# Mutating an antibody Fv against a DUF4287 domain-containing protein

The starting design was an antibody Fv set against a DUF4287 domain-containing protein from the FCB group. All structures and binding outcomes here were computed, and none was measured by experiment.

Target sequence: MDPLSMEKAMLNNMFEKTGKNIEDWLVLINSCNFFKHGEIVKYLKTKYSLTHGYANLIARKYLANN

Starting design: VH: EVKLVESGGGLVQPGGSLSLSCAASGFTFSEFFMTWVRQPPGKALEWLALIMDEDNGGTTEYSASVKGRFTISRDNSQSILYLQMNALRAEDSATYYCTRLDFEKNSSIYWGQGTTLTVSS VL: DIQMTQSPASLSVSVGETVTITCRATKNVNSFLAWYQQKQGRSPQLLVYAASKLVDGVPSRFSGSGSGTQFSLRINSLQSEDFGNYYCQHSHRYPRTFGGGTKLEIK

A model of the two together, with the target as the first chain:
């Protein structure tokens, strides 16, 4: 599966796998006042027990828009 | 039940100082960002300051109107939020609210009842 | 800093009418915008977050819309308990400035 197809599948499954869709994760991350990819990934994995794949995707989407 | 209770307001002369407190209960205080917001009589809400949770080292942010004059701080062991106000001016007269930031909504859900500061000669 | 311009400053309307309050940001705030209601003598209450999401328990007659720099709060079939002041606030960055408010009065 190519990277774009994998990302699309993860976004489609995000609510089921993480409990929030991408929009809700972005609202939450914005409240935390993070500016660096590693900070966001560590926070999501530590506080919300997300897998590295989902934490990484959320961090990338947040930083691309902010 | 989450509860926030401000106290410490009063009458102060221009140039004076005053410290406000906000007693928090019903939640793990150290895990939340806290803010101060004020409202002059008959006027709009004004965001003043933020202090982050313990995991983020209690980092602070201020509005330009109060930066350098006001200091937000917290005592996580007593669950109290503070606002130290120095070099007070007439335009600082307002009701002061403490709020708890809701991370999932990126907005303040819980507000105290407010405490009133009047700066007058 | 980002400034919020809110309009109208006041409205005098009757129960049952539909009202729209607008808020404009000086810079893009994406969808990070909240609406608060404040009744006289009370603390503000959050109605809408992330531009369009209703807080649990807020009546469905309230709806928020917009993104970027232009936002609206719509109240359909206004009820007597809806009178009071309304404030937008961006939540994009710090400081998180409020709009100037809209006073909604009974006609």
């Amino acid at each position: 599966m190519d990277p774009l197809s994998m990302e699309k599948a993860m976004l489609n499954n995000m609510f089921e796998k993480t409990g929030k869709n991408i929009e809700d994760w972005l609202v939450l991350i914005n409240s935390c006042n993070f500016f660096k990819h590693g900070e966001i990934v560590k926070y999501l994995k530590t506080k919300y027990s997300l897998t590295h794949g989902y934490a990484n995707l959320i961090a990338r989407k947040y930083l691309a828009n902010n | 039940e989450v509860k926030l209770v401000e106290s410490g307001g009063g009458l102060v002369q221009p140039g004076g100082s005053l410290s406000l407190s906000c007693a928090a209960s019903g939640f793990t205080f150290s895990e939340f960002f806290m803010t101060w917001v004020r409202q002059p009589p008959g006027k709009a809400l004004e965001w003043l300051a933020l202090i982050m949770d313990e995991d983020n080292g209690g980092t602070t942010e201020y509005s330009a109107s109060v930066k350098g004059r006001f200091t937000i701080s917290r005592d996580n062991s007593q669950s109290i939020l503070y606002l130290q106000m120095n070099a007070l001016r007439a335009e600082d007269s307002a009701t002061y609210y403490c709020t708890r930031l809701d991370f999932e909504k990126n907005s303040s859900i819980y507000w105290g009842q407010g405490t009133t500061l009047t700066v007058s000669s | 800093d980002i400034q919020m311009t809110q309009s109208p400053a006041s409205l005098s309307v009757s129960v049952g009418e539909t009202v729209t309050i607008t808020c404009r940001a000086t810079k893009n705030v994406n969808s990070f915008l909240a609406w608060y209601q404040q009744k006289q003598g009370r603390s503000p209450q959050l109605l809408v977050y992330a531009a369009s999401k209703l807080v649990d328990g807020v009546p469905s007659r309230f709806s928020g819309s917009g993104s970027g720099t232009q936002f609206s709060l719509r109240i359909n079939s206004l009820q007597s308990e809806d009178f009071g002041n309304y404030y937008c606030q961006h939540s994009h960055r710090y400081p998180r400035t409020f709009g100037g408010g809209t006073k909604l009065e009974i006609k």

Numbering runs sequentially along each chain. H: and L: mark the antibody's heavy and light chains, and residues without a prefix belong to the target.

The Fv sat over the end of a target helix and the following loop. L:Phe32 and H:Asn106 lay against Val27 and Asn30, and both H:Asn106 and the L:His92 backbone hydrogen-bonded to Asn30. H:Leu101, H:Phe103 and H:Asn106 gathered around Ser31, H:Phe33 covered Cys32, and H:Met52 and L:Tyr94 met Asn33. Salt bridges joined H:Asp55 to Lys47, H:Glu104 to Lys20, and L:Lys53 to Glu23 and Asp24, while L:Asn30 hydrogen-bonded to Asn66. This design was the first reference, the running best against which each mutant was compared.

## 1. H:Glu104 to Phe

Mutating H: glutamate 104 to phenylalanine reduced predicted binding. This CDR-H3 glutamate had formed a salt bridge with Lys20, which an uncharged aromatic ring cannot do. The mutant could not be placed reliably on the target, and the reference stood.

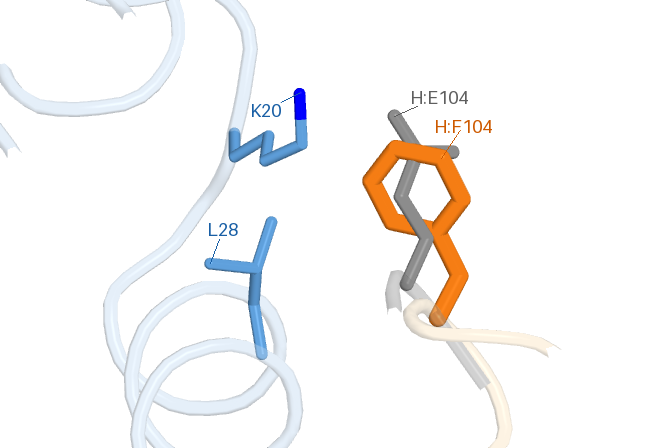
H: glutamate 104 (old side chain, gray) to phenylalanine (new side chain, orange), with target residues Lys20 and Leu28 in blue. The close-ups each come from a single predicted structure, whose polar contacts are dashed; the text goes by what most predictions agree on, which may be fewer bonds.

## 2. L:Phe32 to Trp

With L: phenylalanine 32 changed to tryptophan, computed binding went down. The CDR-L1 phenylalanine had rested on Val27 and Asn30 of the helix. The larger indole may not have fitted there, although the mutant's pose was too uncertain to show a clash.

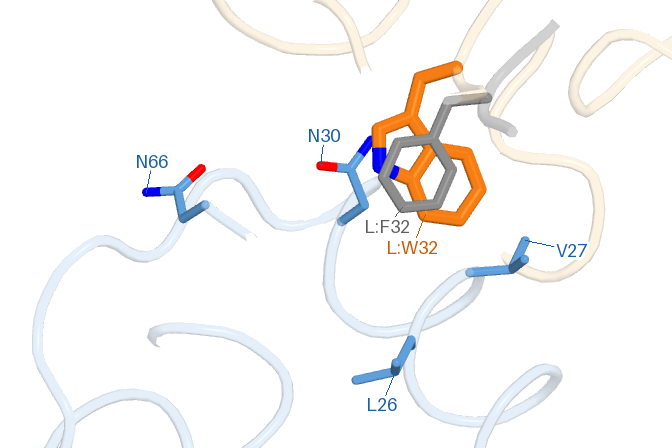
L: phenylalanine 32 to tryptophan, beside target Leu26, Val27, Asn30 and Asn66.

## 3. H:Glu104 to Gln

Changing H: glutamate 104 to glutamine left predicted binding essentially unchanged. A hydrogen bond replaced the salt bridge to Lys20, and elsewhere H:Asp55 lost its bridge to Lys47. A neutral polar group of the same reach apparently served about as well as the charge. The reference kept glutamate.

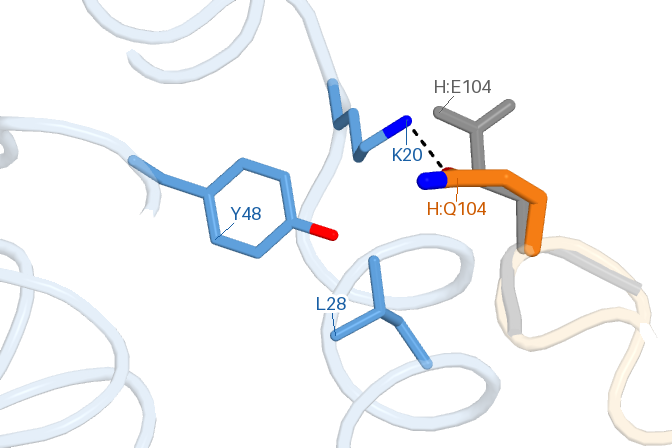
H: glutamate 104 to glutamine, with target Lys20, Leu28 and Tyr48.

## 4. L:Arg93 to Tyr

The mutation of L: arginine 93 to tyrosine lowered computed binding. This CDR-L3 arginine had only grazed Asn66, yet the mutant had no dependable pose. So faint a contact did not explain the result, and arginine stayed.

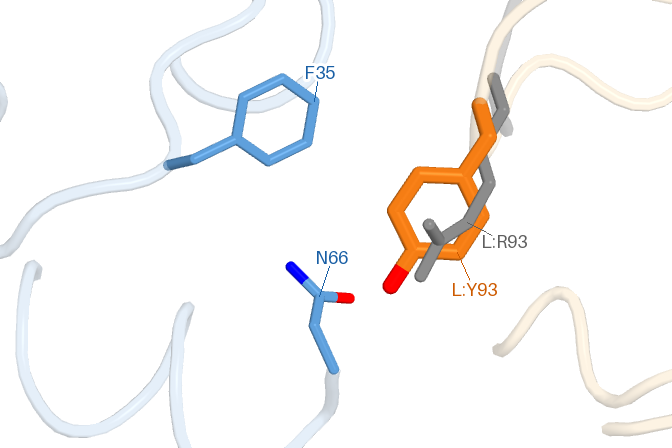
L: arginine 93 to tyrosine, near target Phe35 and Asn66.

## 5. L:Ser91 to Ala

Mutating L: serine 91 to alanine improved predicted binding. The CDR-L3 serine had hardly reached Asn30, whereas alanine hydrogen-bonded to it through its own backbone. A methyl group makes no hydrogen bonds, so removing the hydroxyl probably helped indirectly, by letting the main chain settle against the target. This mutant became the reference.

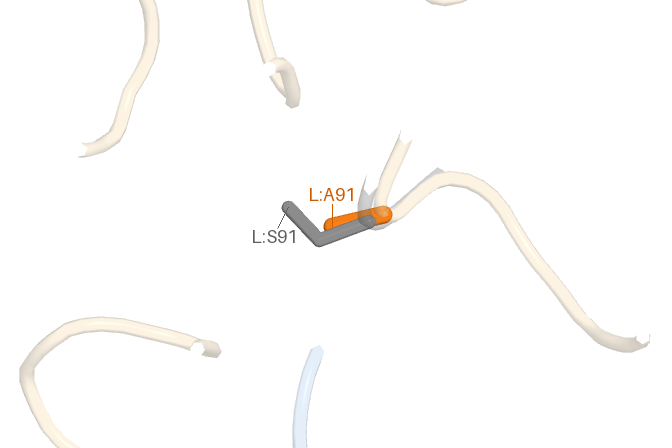
L: serine 91 to alanine, with no target residue near enough to draw.

## 6. L:Phe32 to Leu

When L: phenylalanine 32 was changed to leucine, computed binding went down sharply. In the reference the ring spread across Leu26, Val27 and Asn30, while the mutant's placement was unreliable. Leucine is also hydrophobic, which suggested that the flat shape of the ring mattered. Phenylalanine was retained.

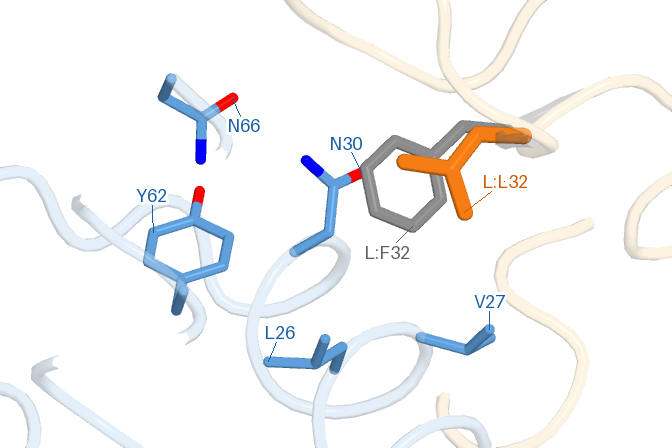
L: phenylalanine 32 to leucine, with target Leu26, Val27, Asn30, Tyr62 and Asn66.

## 7. L:His92 to Tyr

Changing L: histidine 92 to tyrosine greatly improved predicted binding. In the current reference this CDR-L3 histidine only brushed Asn30 and Asn66. Tyrosine lay against Asn66 and hydrogen-bonded to Asn30 through its backbone, although H:Asn106 stopped packing against Asn30. The larger ring may have braced the loop by resting on the target's last residue. The new reference carried both L:Ala91 and L:Tyr92.

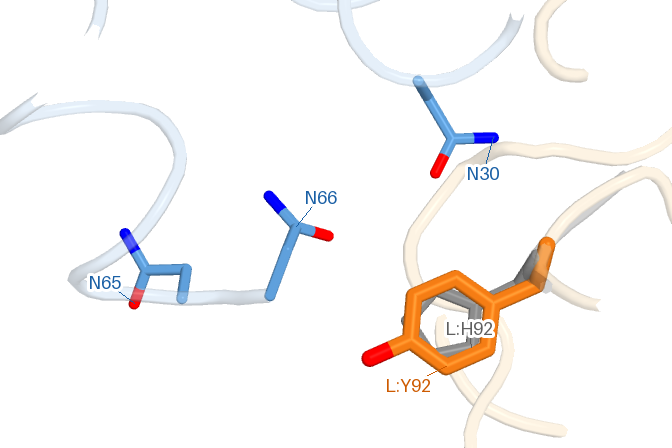
L: histidine 92 to tyrosine, beside target Asn30, Asn65 and Asn66.

## 8. L:Phe32 to Asn

The mutation of L: phenylalanine 32 to asparagine strongly reduced predicted binding. The ring had covered Val27, Asn30 and Asn66, but asparagine kept only a glancing contact with Asn30. A small polar amide seemed a poor substitute for that broad nonpolar surface, and the mutant was set aside.

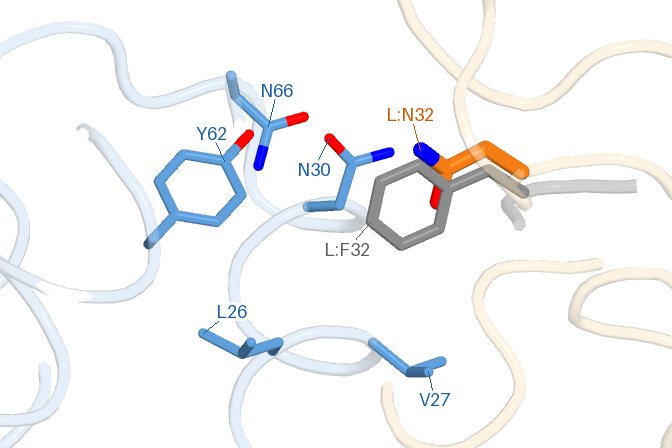
L: phenylalanine 32 to asparagine, with target Leu26, Val27, Asn30, Tyr62 and Asn66.

## 9. H:Glu104 to Asp

With H: glutamate 104 changed to aspartate, computed binding went down. The salt bridge disappeared, leaving marginal contact with Lys20, Val27 and Leu28. Gains elsewhere did not compensate: H:Asp53 paired with Lys47, H:Asn106 packed against Asn30 again, and L:Tyr94 hydrogen-bonded to the Ser31 backbone. Aspartate is one methylene shorter, and since glutamine had been tolerated, reach appeared to matter more than charge. Glutamate stayed.

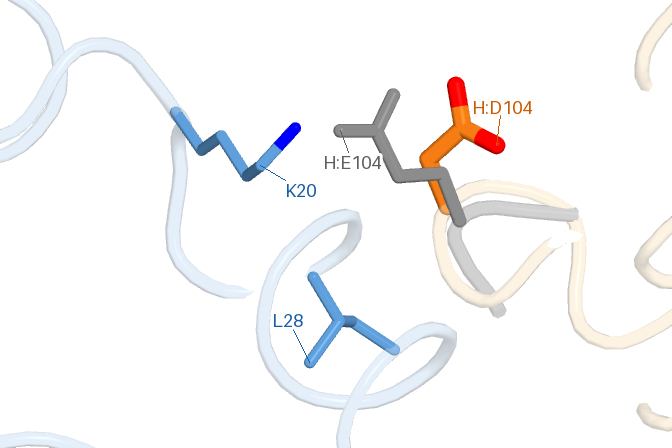
H: glutamate 104 to aspartate, near target Lys20 and Leu28.

## 10. L:Tyr94 to Glu

Mutating L: tyrosine 94 to glutamate brought computed binding down steeply. The CDR-L3 tyrosine had leaned on Asn33 in the target loop, and no trustworthy pose emerged for the mutant. A flexible carboxylate probably offered less packing surface and was costlier to remove from water.

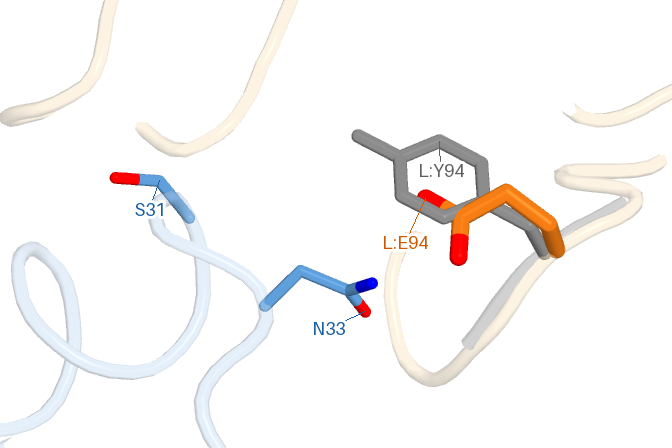
L: tyrosine 94 to glutamate, overlaid on the reference pose, with target Ser31 and Asn33.

## 11. H:Asn106 to Met

Changing H: asparagine 106 to methionine greatly reduced predicted binding. This CDR-H3 asparagine had been tucked against Val27 and Ser31, one helical turn apart. The mutant's position was left uncertain, but a longer, nonpolar side chain may have been hard to accommodate so close to the helix.

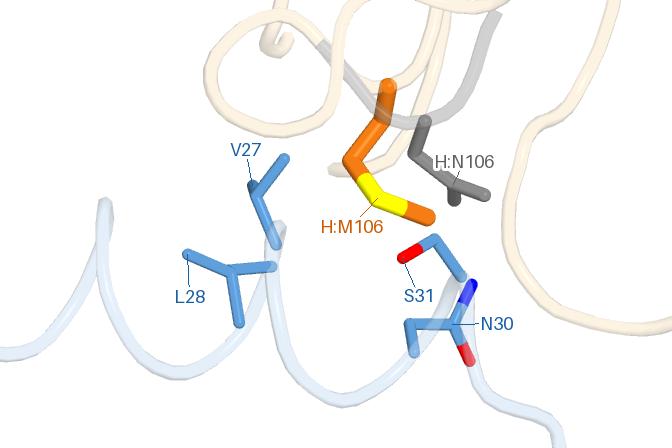
H: asparagine 106 to methionine, with target Val27, Leu28, Asn30 and Ser31.

## 12. L:Tyr94 to Gly

After the mutation of L: tyrosine 94 to glycine, predicted binding was much reduced. Glycine removed the ring that had met Asn33, and the complex could not be modelled with confidence. It may also have loosened the loop, but the missing ring was the simplest explanation shared with the glutamate mutant.

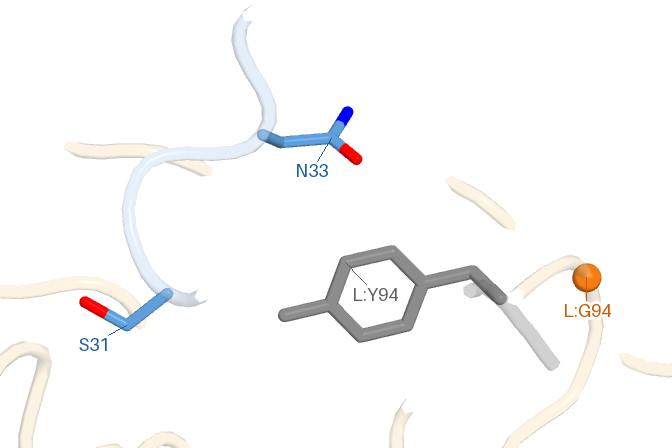
L: tyrosine 94 to glycine, overlaid on the reference pose, beside target Ser31 and Asn33.

## 13. H:Asn106 to Tyr

When H: asparagine 106 was mutated to tyrosine, computed binding went far down. Asparagine had fitted against Val27 and Ser31, whereas the mutant found no convincing placement. Both a flexible and an aromatic replacement had now fared badly, suggesting limited room. The reference kept asparagine.

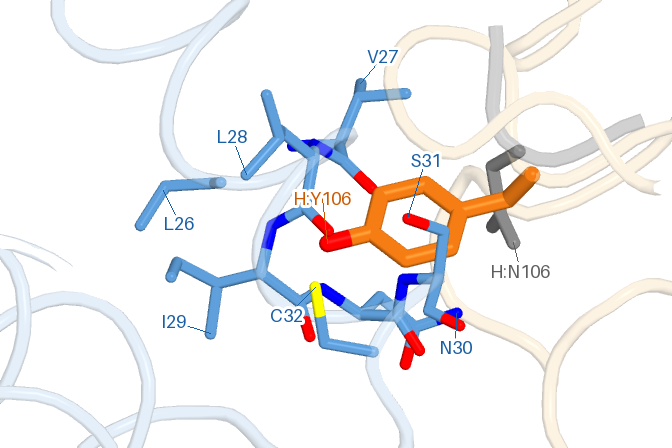
H: asparagine 106 to tyrosine, overlaid on the reference pose, with target Leu26 through Cys32.

## 14. H:Met52 to Leu

The change of H: methionine 52 to leucine reduced predicted binding by a wide margin. The CDR-H2 methionine had lain against Asn33, and the mutant's pose was doubtful. Branched leucine perhaps could not follow the surface as the slender, flexible methionine did. Methionine remained.

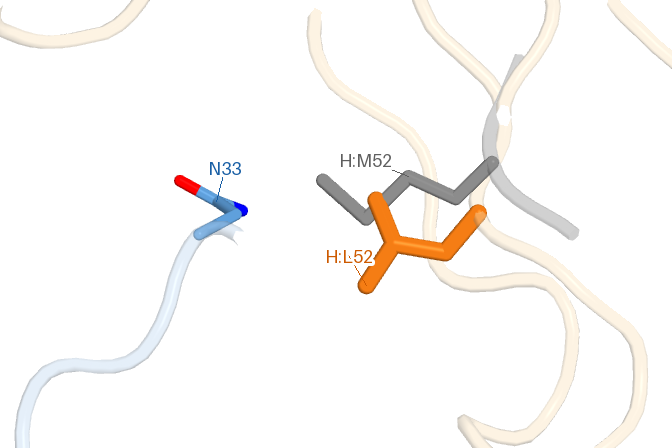
H: methionine 52 to leucine, next to target Asn33.

## 15. H:Asn56 to His

With H: asparagine 56 changed to histidine, computed binding went up. The CDR-H2 asparagine had only skimmed Phe34, while histidine packed against it and hydrogen-bonded to the Cys32 backbone. Imidazole combines a flat face with polar nitrogens, which plausibly suited an aromatic side chain beside accessible main chain. Elsewhere, H:Phe33 gained packing with Asn33, and H:Asn106 packed against Asn30 and hydrogen-bonded to the Ser31 backbone. This mutant became the reference.

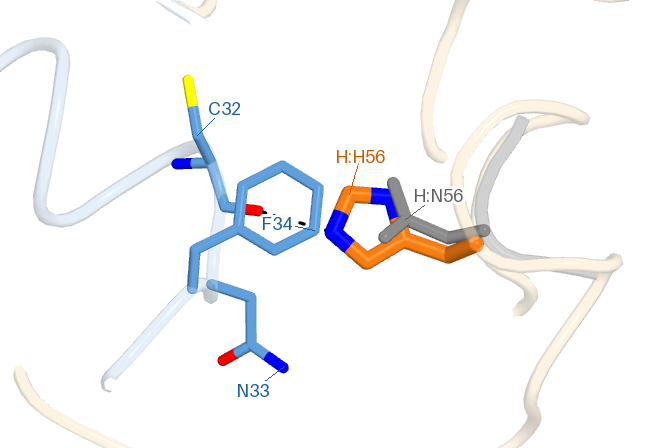
H: asparagine 56 to histidine, with target Cys32, Asn33 and Phe34.

## 16. H:Phe33 to His

Mutating H: phenylalanine 33 to histidine reduced predicted binding. This CDR-H1 position traded packing against Cys32 and Asn33 for a hydrogen bond to the Ser31 backbone. H:His56 gained packing with Cys32 and Tyr43, but L:Arg93 lost the hydrogen bonds it had by then formed with Asn30 and Tyr62. The losses apparently outweighed the gains, and phenylalanine stayed.

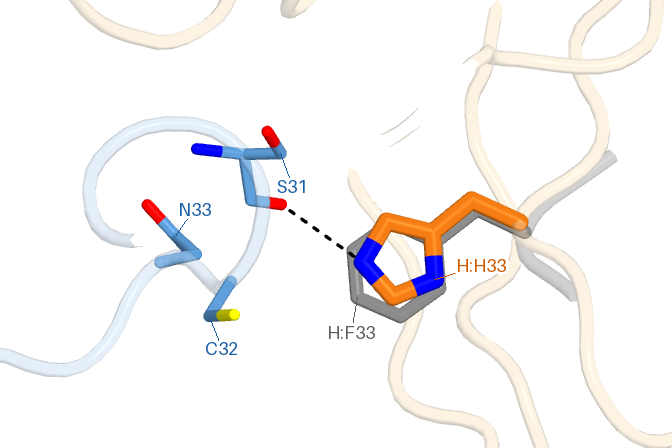
H: phenylalanine 33 to histidine, beside target Ser31, Cys32 and Asn33.

## 17. L:Ala50 to Gly

Changing L: alanine 50 to glycine sent computed binding down. Either residue at this CDR-L2 position scarcely met Val27, and L:Phe32 even gained packing with Asn66, so the contacts did not account for the outcome. Alanine was kept.

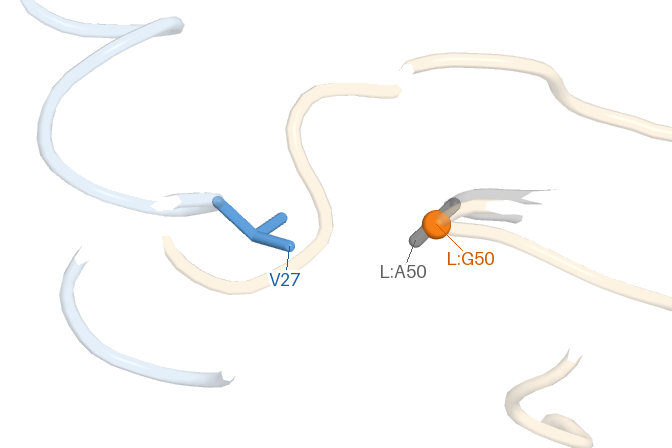
L: alanine 50 to glycine, near target Val27.

## 18. L:Arg93 to Thr

The mutation of L: arginine 93 to threonine greatly reduced predicted binding. In this reference, arginine hydrogen-bonded to Asn30, Tyr62 and the Asn66 backbone, and lay against Phe35. Threonine held no lasting contact, probably because it was too short to span that site. H:Asn106 also lost its Asn30 packing and its bond to the Ser31 backbone, and L:Tyr92 no longer rested on Asn66. The reference stood.

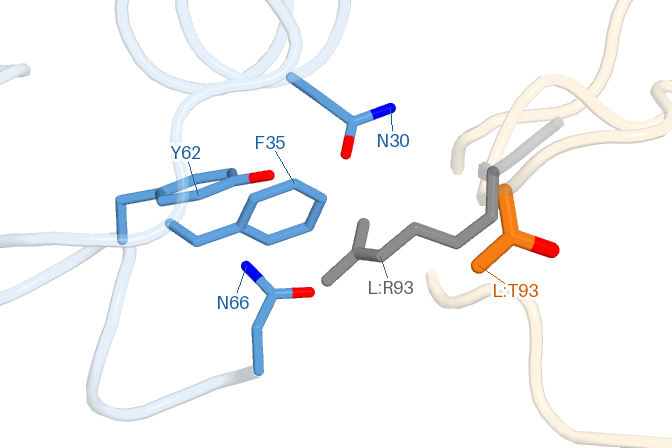
L: arginine 93 to threonine, with target Asn30, Phe35, Tyr62 and Asn66.

## The final design

The best design combined L: serine 91 to alanine, L: histidine 92 to tyrosine and H: asparagine 56 to histidine. Its predicted binding was greatly improved over the start, and its interface was modelled with confidence.

Final design: VH: EVKLVESGGGLVQPGGSLSLSCAASGFTFSEFFMTWVRQPPGKALEWLALIMDEDHGGTTEYSASVKGRFTISRDNSQSILYLQMNALRAEDSATYYCTRLDFEKNSSIYWGQGTTLTVSS VL: DIQMTQSPASLSVSVGETVTITCRATKNVNSFLAWYQQKQGRSPQLLVYAASKLVDGVPSRFSGSGSGTQFSLRINSLQSEDFGNYYCQHAYRYPRTFGGGTKLEIK

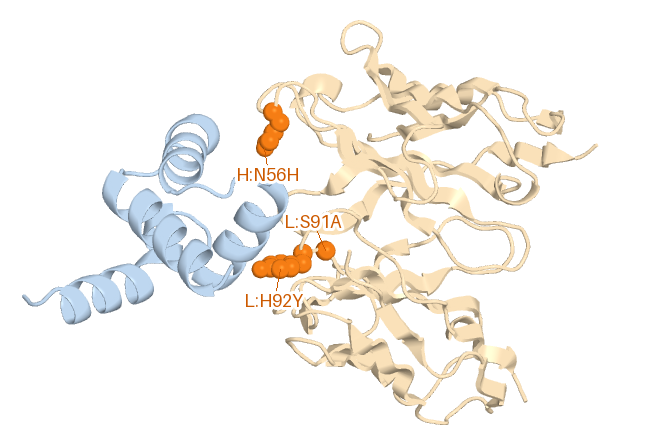
The whole final complex, with the target in pale blue, the Fv in pale orange and the side chains that differ from the start as orange spheres.

## What the predictions favored against this target

The predictions favored a close fit to the target from Val27 to Phe35, with CDR-L3 gathered around Asn30. Small L:Ala91 and aromatic L:Tyr92 offered it backbone hydrogen bonds, and the tyrosine also covered Asn66. The long, hydrogen-donating L:Arg93 linked Asn30 with Phe35, Tyr62 and Asn66, and neither tyrosine nor threonine could stand in for it.

Along the helix, computed binding was best with a phenyl ring at L:Phe32, a compact amide at H:Asn106 and the methyl of L:Ala50 left in place. The target loop was best served by aromatic rings at H:Phe33 and L:Tyr94, unbranched H:Met52, and a ring able to both pack and hydrogen-bond at H:His56. Opposite Lys20, the predictions preferred a polar side chain as long as H:Glu104, with glutamine about equal. H:Phe103, H:Asp55, L:Asn30 and L:Lys53 also contributed contacts, but were never mutated.

The changes to avoid, by these predictions, were removing the packing rings, adding bulk against the helix, shortening side chains that reach for polar partners, and introducing glycine at the positions tried. Even chemically mild swaps, such as methionine to leucine or glutamate to aspartate, reduced predicted binding, suggesting that shape and reach counted for as much as chemical class.